The binder, a 63-residue minibinder, covered a surface of an SMI1/KNR4 family protein from Verrucomicrobiaceae where a largely hydrophobic helical patch lay among acidic side chains and loops. All structures and binding outcomes described here were computed, and none has been measured.

Target sequence: MMNAGRFVSLWNDLVKQVRIQAEAAGVPEVADDLQLVKAPQSLLLNPLFLPDAARFLVEAGLPGGCAPFLTFEAIAQGPISLTQLLDDDEVIPTELSRLESFFVLGSDNYGDSLCLDASRGGAIVCLNHEDRFQTSQFVASSVATLAEALLLINTKVPYSEFIRQLSLVDSPAANESAYLPVGANLPG

Starting binder: KLTRRERAQERNRRGKPVGKVKFPPGFPQDAVDEFRARVDRGENRAAAFMDLMARYDAWEAAQ

In silico complex, binder last:
């Protein structure tokens, strides 16, 4: 399992490599978005948040933006409940209590929310905004294994090796119908 | 009035433009055009750039 210190070291090495390429391409500013975004220290005091997940998010964080088409800048706001982020017409009223256990980490380029499910051991799911968050797709079993998957995707290991390595640490996340394998295998 | 998808995307949009991309002559313009279109639609610049650099690395290796 990926620990926070190792993730920070490896991800910062990736950012250095991307920054060199971005500078050569005349767009150095894009590398700033790749940098890790950390949760505020106050998350460690939230009794509704799993301690291991909170520690990882405070000590390491997640990338502000990264492949595949993800952003996690919402973490800087202290991951808040999905219901605190939404307007009243974006949620079905009878779903409010269920959705309060989902803490927003980020989103994809379709606008769907990647959330930590505090009621189910801190699993990460992607919730569909088009049906007012009725359906979800499994992303990862934890923030640590999510971070490891993102590192593999963004360092461009071959797809079969990504699946093989991810299956050793988070077998459900490595299922080829799961969120990250599908997203990492998309053309373009 | 924005759709639910557009409203969700606006909530997470960084909205930061990116300047002209500078690659050697012969690099496919459609790759650069796609990158700029993704950023213009509000996709995170870093995410879009990772795809562009994969295209560039493949192109450079083929020269």

## Variant 1: Arg45Val

When the binder took on Arg45Val, the result was a large predicted loss of binding. In the binder's second helix, Arg45 had formed a salt bridge with target Asp33, hydrogen-bonded to the Glu29 backbone and lain against Val30. The variant could not be placed reliably, plausibly because valine lacks the reach and charge for this acidic edge.

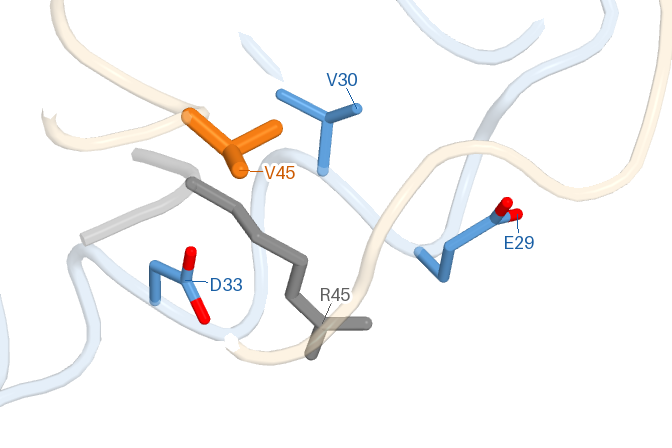
Arg45Val, with the old side chain in gray, the new one in orange and target Glu29, Val30 and Asp33 in blue. These views use one predicted model apiece and draw its polar contacts as dashes; only those that persist from model to model count as bonds in the text.

## Variant 2: Arg7Ala and Phe49Trp

With Arg7Ala and Phe49Trp, the modelled grip was far looser than that of the starting design. Binder loop residue Arg7 had paired with target Asp87 and Asp89, while Phe49, in the second helix, had nestled among target Val18, Gln21, Ala22, Ala25, Val27 and Val30. No dependable complex emerged. Tryptophan may have overfilled that hollow, although neither substitution was tested alone.

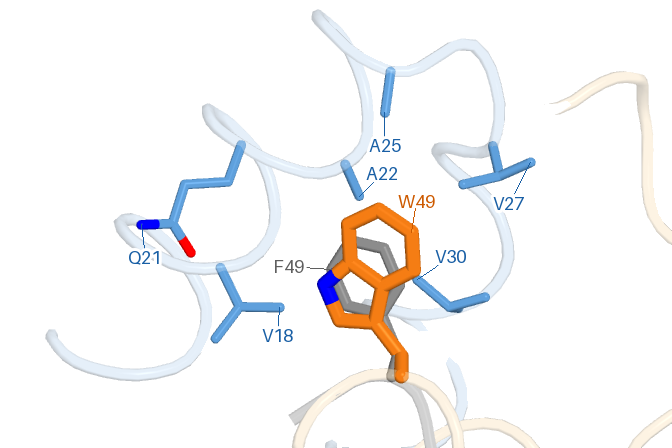
Phe49Trp among target Val18, Gln21, Ala22, Ala25, Val27 and Val30.

## Variant 3: Arg7Trp

Arg7Trp amounted to a neutral substitution for predicted binding and was not kept. Tryptophan gave up the salt bridges to target Asp87 and Asp89 and found no lasting partner. The binder shifted, bringing its Val21 against target Val27. Those charge pairs were apparently dispensable.

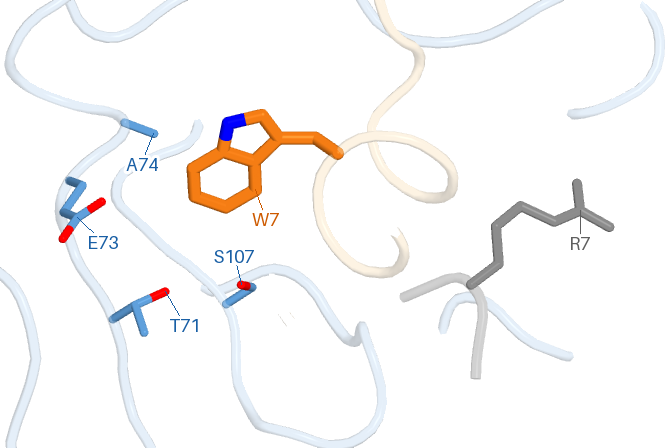
Arg7Trp near target Thr71, Glu73, Ala74 and Ser107, with the old binder laid onto the new pose.

## Variant 4: Ala46Phe

With Ala46Phe, the computed association deteriorated sharply, and the starting design stayed. Ala46, in the binder's second helix, had sat against target Asp33 and Leu34. Phenylalanine left no convincing bound arrangement, suggesting room for a methyl group but not an aromatic ring.

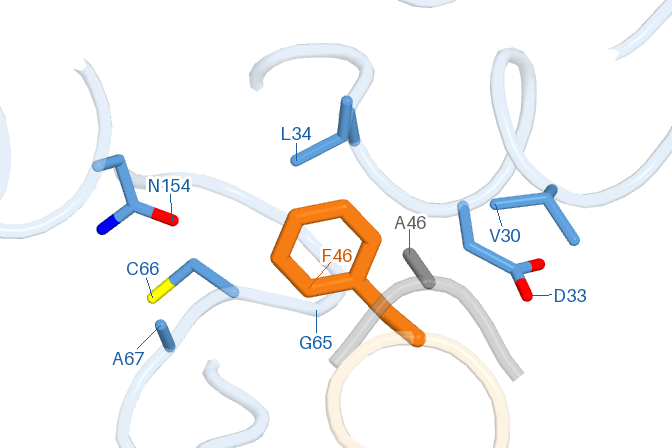
Ala46Phe beside target Val30, Asp33, Leu34, Gly65, Cys66, Ala67 and Asn154.

## Variant 5: Met50Gln

In the Met50Gln variant, predicted recognition of the target improved, making it the best design so far. Methionine in the second helix had touched target Val18, Leu34 and Asn154. Glutamine retained Val18, reached Lys156 and hydrogen-bonded to the Asn154 backbone, a role suited to its amide. The binder also moved, taking its Arg4 away from the like-charged target Arg132, so the benefit may not have been purely local.

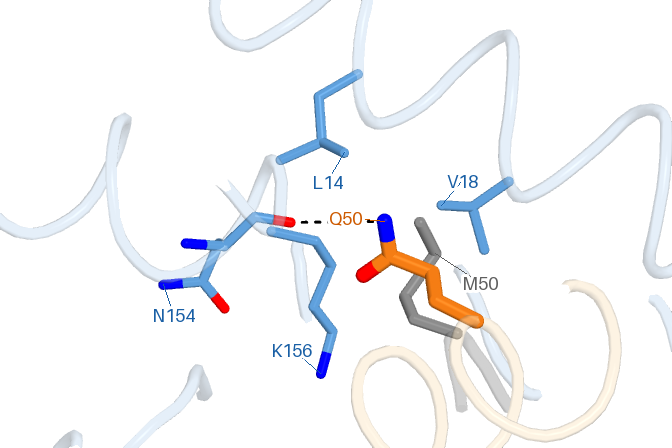
Met50Gln with target Leu14, Val18, Asn154 and Lys156, the old binder superimposed on the new pose.

## Variant 6: Ala8Pro and Phe23Leu

Ala8Pro and Phe23Leu together seemed to help modelled binding, and both loop substitutions were carried forward. Neither old residue had held a steady contact in the best design so far. Pro8 leaned on target Phe69 and made a backbone hydrogen bond to Asn109, while Leu23 grazed Ala25. As the binder resettled, its Arg45 gained packing and a backbone hydrogen bond with target Asp33. Proline sits well against aromatic rings, but its contribution was not isolated.

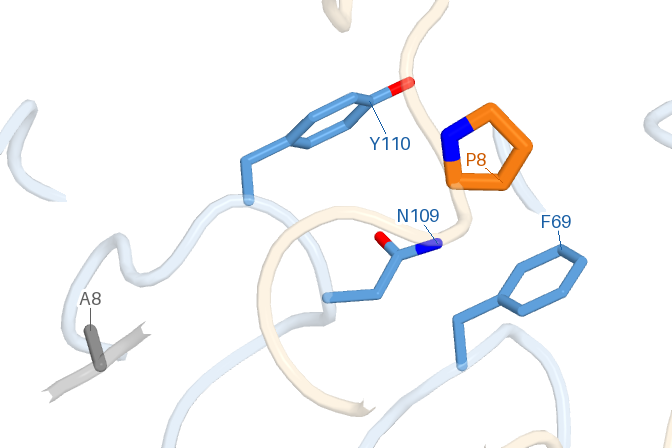
Ala8Pro with target Phe69, Asn109 and Tyr110, the old binder laid onto the new pose.

## Variant 7: Pro8Ser and Glu43Val

Taking on Pro8Ser and Glu43Val brought essentially no change in predicted binding, and neither was kept. Ser8 lost proline's contacts with target Phe69 and Asn109. Loop residue Val43 touched Phe69, as glutamate had, and added target Gly188. Losses and gains in the shifted complex may have cancelled.

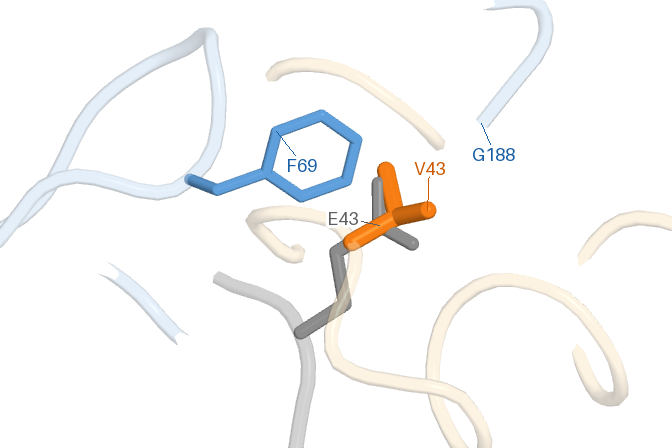
Glu43Val beside target Phe69 and Gly188.

## Variant 8: Lys20Leu

The Lys20Leu variant's computed grip was far looser than before, and it was dropped. Both side chains at this loop position only brushed target Ala25, Gly26 and Val27, so local contacts did not explain the result. The binder shifted and its Lys16 lost a salt bridge to target Asp33. Removing positive charge near an acidic surface may have contributed.

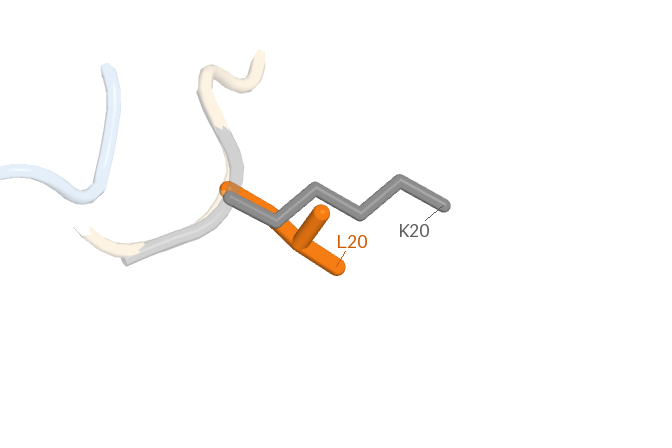
Lys20Leu, with no target residue close enough to be drawn.

## Variant 9: Thr3Gln, Gly19Phe and Arg45Trp

Thr3Gln, Gly19Phe and Arg45Trp were a large downgrade to predicted binding and were discarded. Binder Thr3 had lacked a regular partner, but the backbone of loop residue Gly19 had bonded to target Glu29, and Arg45 had engaged Glu29, Val30 and Asp33. The variant had no trustworthy placement. Losing arginine was a likely cause, given Arg45Val, though bulk at position 19 could also have interfered.

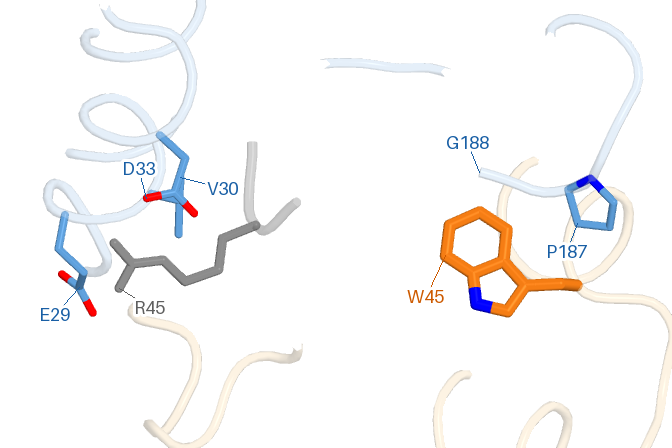
Arg45Trp with target Glu29, Val30, Asp33, Pro187 and Gly188, the variant laid onto the earlier pose.

## Variant 10: Thr3Ser

With Thr3Ser, the modelled association seemed to hold, and threonine was retained. Serine, near the binder's N terminus, added a backbone hydrogen bond to target Glu130, while binder Arg38 picked up target Gly188. Such bonds may do little more than replace bonds to water.

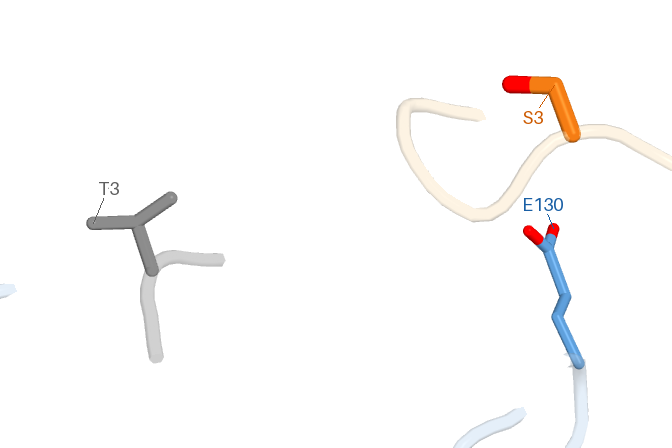
Thr3Ser beside target Glu130, the old binder superimposed on the new pose.

## Variant 11: Gln9Arg, Arg36Lys and Asn44Pro

With Gln9Arg, Arg36Lys and Asn44Pro, predicted recognition improved over the best design so far, and all three were kept. Loop residue Arg9 rested on target Phe69, where glutamine had made no lasting contact. Position 36, in the first helix, stayed unengaged. Just before the second helix, Pro44 traded asparagine's hydrogen bonds to the target Asp33 and Gly65 backbones for packing against Gly65, Cys66 and Phe69. Binder Arg13 also bonded to the Phe69 backbone, and binder Lys16 paired with target Glu73. Fuller coverage of the Phe69 loop was a plausible reason, with no single substitution shown to be responsible.

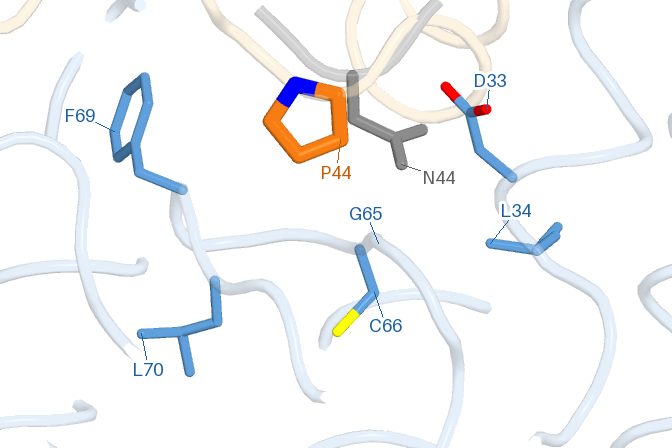
Asn44Pro among target Asp33, Leu34, Gly65, Cys66, Phe69 and Leu70.

## Variant 12: Arg4Lys and Gly19Arg

Arg4Lys and Gly19Arg seemed to hurt computed binding severely and were rejected. In the binder's long loop, Arg4 had touched target Glu130 and the Gly19 backbone had bonded to target Glu29. No reliable complex was found. Glycine may have allowed a bend or close approach that larger residues could not, although Arg4Lys was not ruled out.

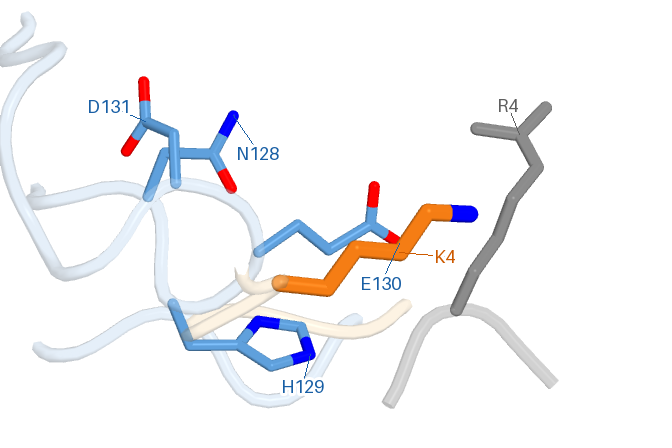
Arg4Lys near target Asn128, His129, Glu130 and Asp131, the variant laid onto the earlier pose.

## Variant 13: Gln50Met

When the binder took on the reversion Gln50Met, predicted binding stayed about the same, so glutamine remained. Methionine touched target Val18 and Asn154 but lost the backbone hydrogen bond and the Lys156 contact. Glutamine's earlier advantage thus appeared to depend on the surrounding design.

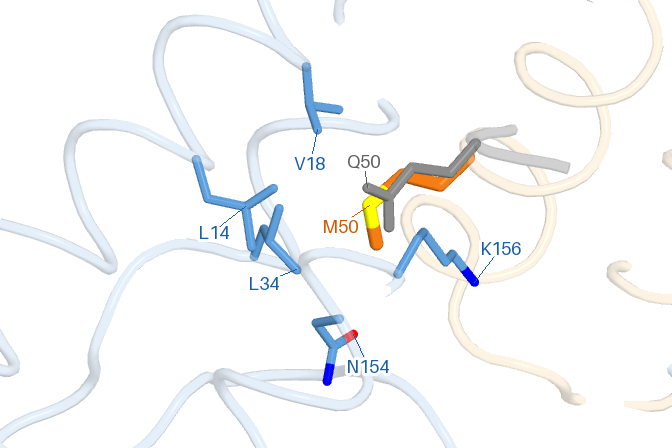
Gln50Met with target Leu14, Val18, Leu34, Asn154 and Lys156.

## Variant 14: Arg7Val

The Arg7Val variant's expected grip was hardly tighter or looser than before, and it was not adopted. Valine lost arginine's packing on target Tyr110 and its salt bridge to Asp112. Binder Arg9 took over both, which probably cushioned the loss.

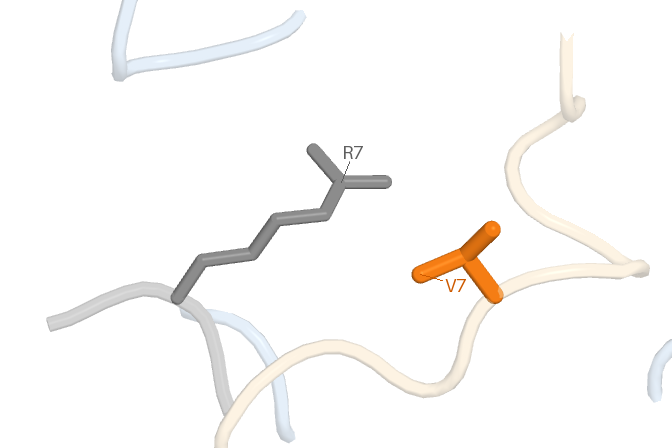
Arg7Val, with the old binder laid onto the new pose and no target residue near enough to draw.

## Variant 15: Arg38Lys and Asp57Ser

Arg38Lys and Asp57Ser were a downgrade to modelled binding and were set aside. In the first helix, Arg38 had rested on target Gly188, whereas lysine only skimmed Phe69. In the second, Ser57 lost aspartate's faint contact with target Gln21. Binder Arg9 gained salt bridges to target Asp112 and Glu130, so the contacts gave no clear explanation.

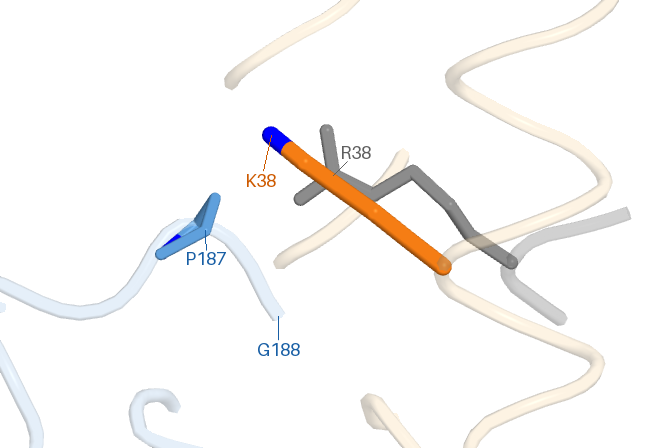
Arg38Lys beside target Pro187 and Gly188.

## Variant 16: Arg7Ser, Lys22Val and Arg41Glu

With Arg7Ser, Lys22Val and Arg41Glu, the predicted association deteriorated greatly, and none was kept. Ser7 lost target Tyr110 and Asp112, loop residue Val22 preserved the backbone bond to target Ala25, and first-helix Glu41 lost a glancing contact with target Gly188. The binder moved, breaking its Arg13 hydrogen bonds to the target Phe69 and Asp108 backbones. Each substitution removed positive charge, which together may have weakened attraction to this acidic surface.

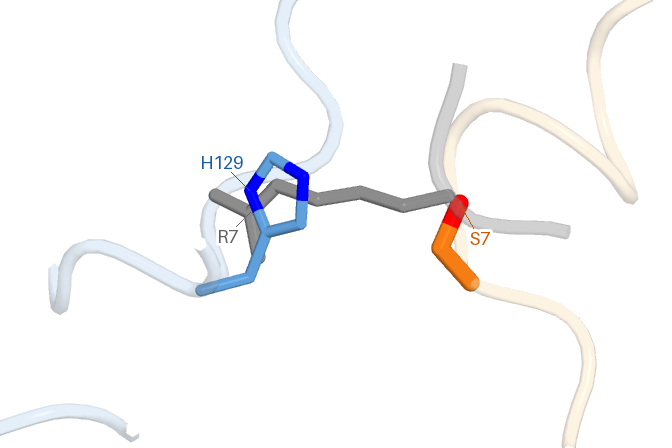
Arg7Ser near target His129, the old binder superimposed on the new pose.

## What the predictions favored

The overall best was variant 11, carrying Ala8Pro, Gln9Arg, Phe23Leu, Arg36Lys, Asn44Pro and Met50Gln. It was predicted to bind far better than the start, with a confidently modelled interface.

Final binder: KLTRRERPRERNRRGKPVGKVKLPPGFPQDAVDEFKARVDRGEPRAAAFQDLMARYDAWEAAQ

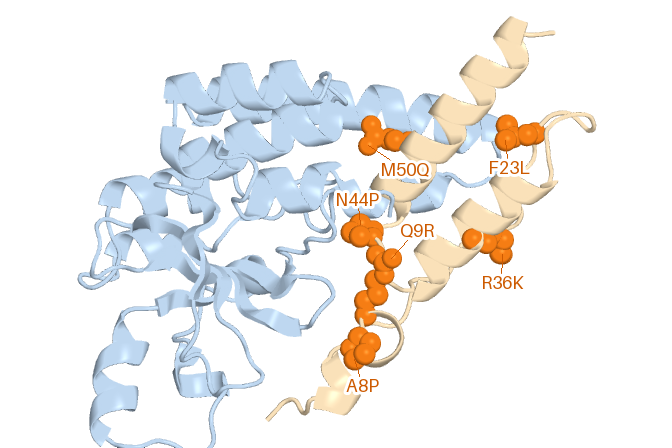
The final complex, with the target pale blue, the binder pale orange and side chains that differ from the start as orange spheres.

The predictions favored a second helix with a long, positive Arg45 facing target Glu29 and Asp33, a small Ala46 against target Leu34, and Phe49 in the hydrophobic hollow. Position 50 ultimately accepted glutamine or methionine. Binder Pro44, Arg9 and Arg13 covered the target loop around Phe69, while the backbones of binder Gly19 and Lys22 held target Glu29 and Ala25. Binder position 7 tolerated tryptophan or valine, and position 3 tolerated serine.

The clearest things to avoid were replacing Arg45, putting a bulky ring at position 46 and exchanging Lys20 for leucine. Combined substitutions also argued, less directly, against enlarging Gly19 or Phe49, pairing Arg38Lys with Asp57Ser, and stripping several positive charges at once.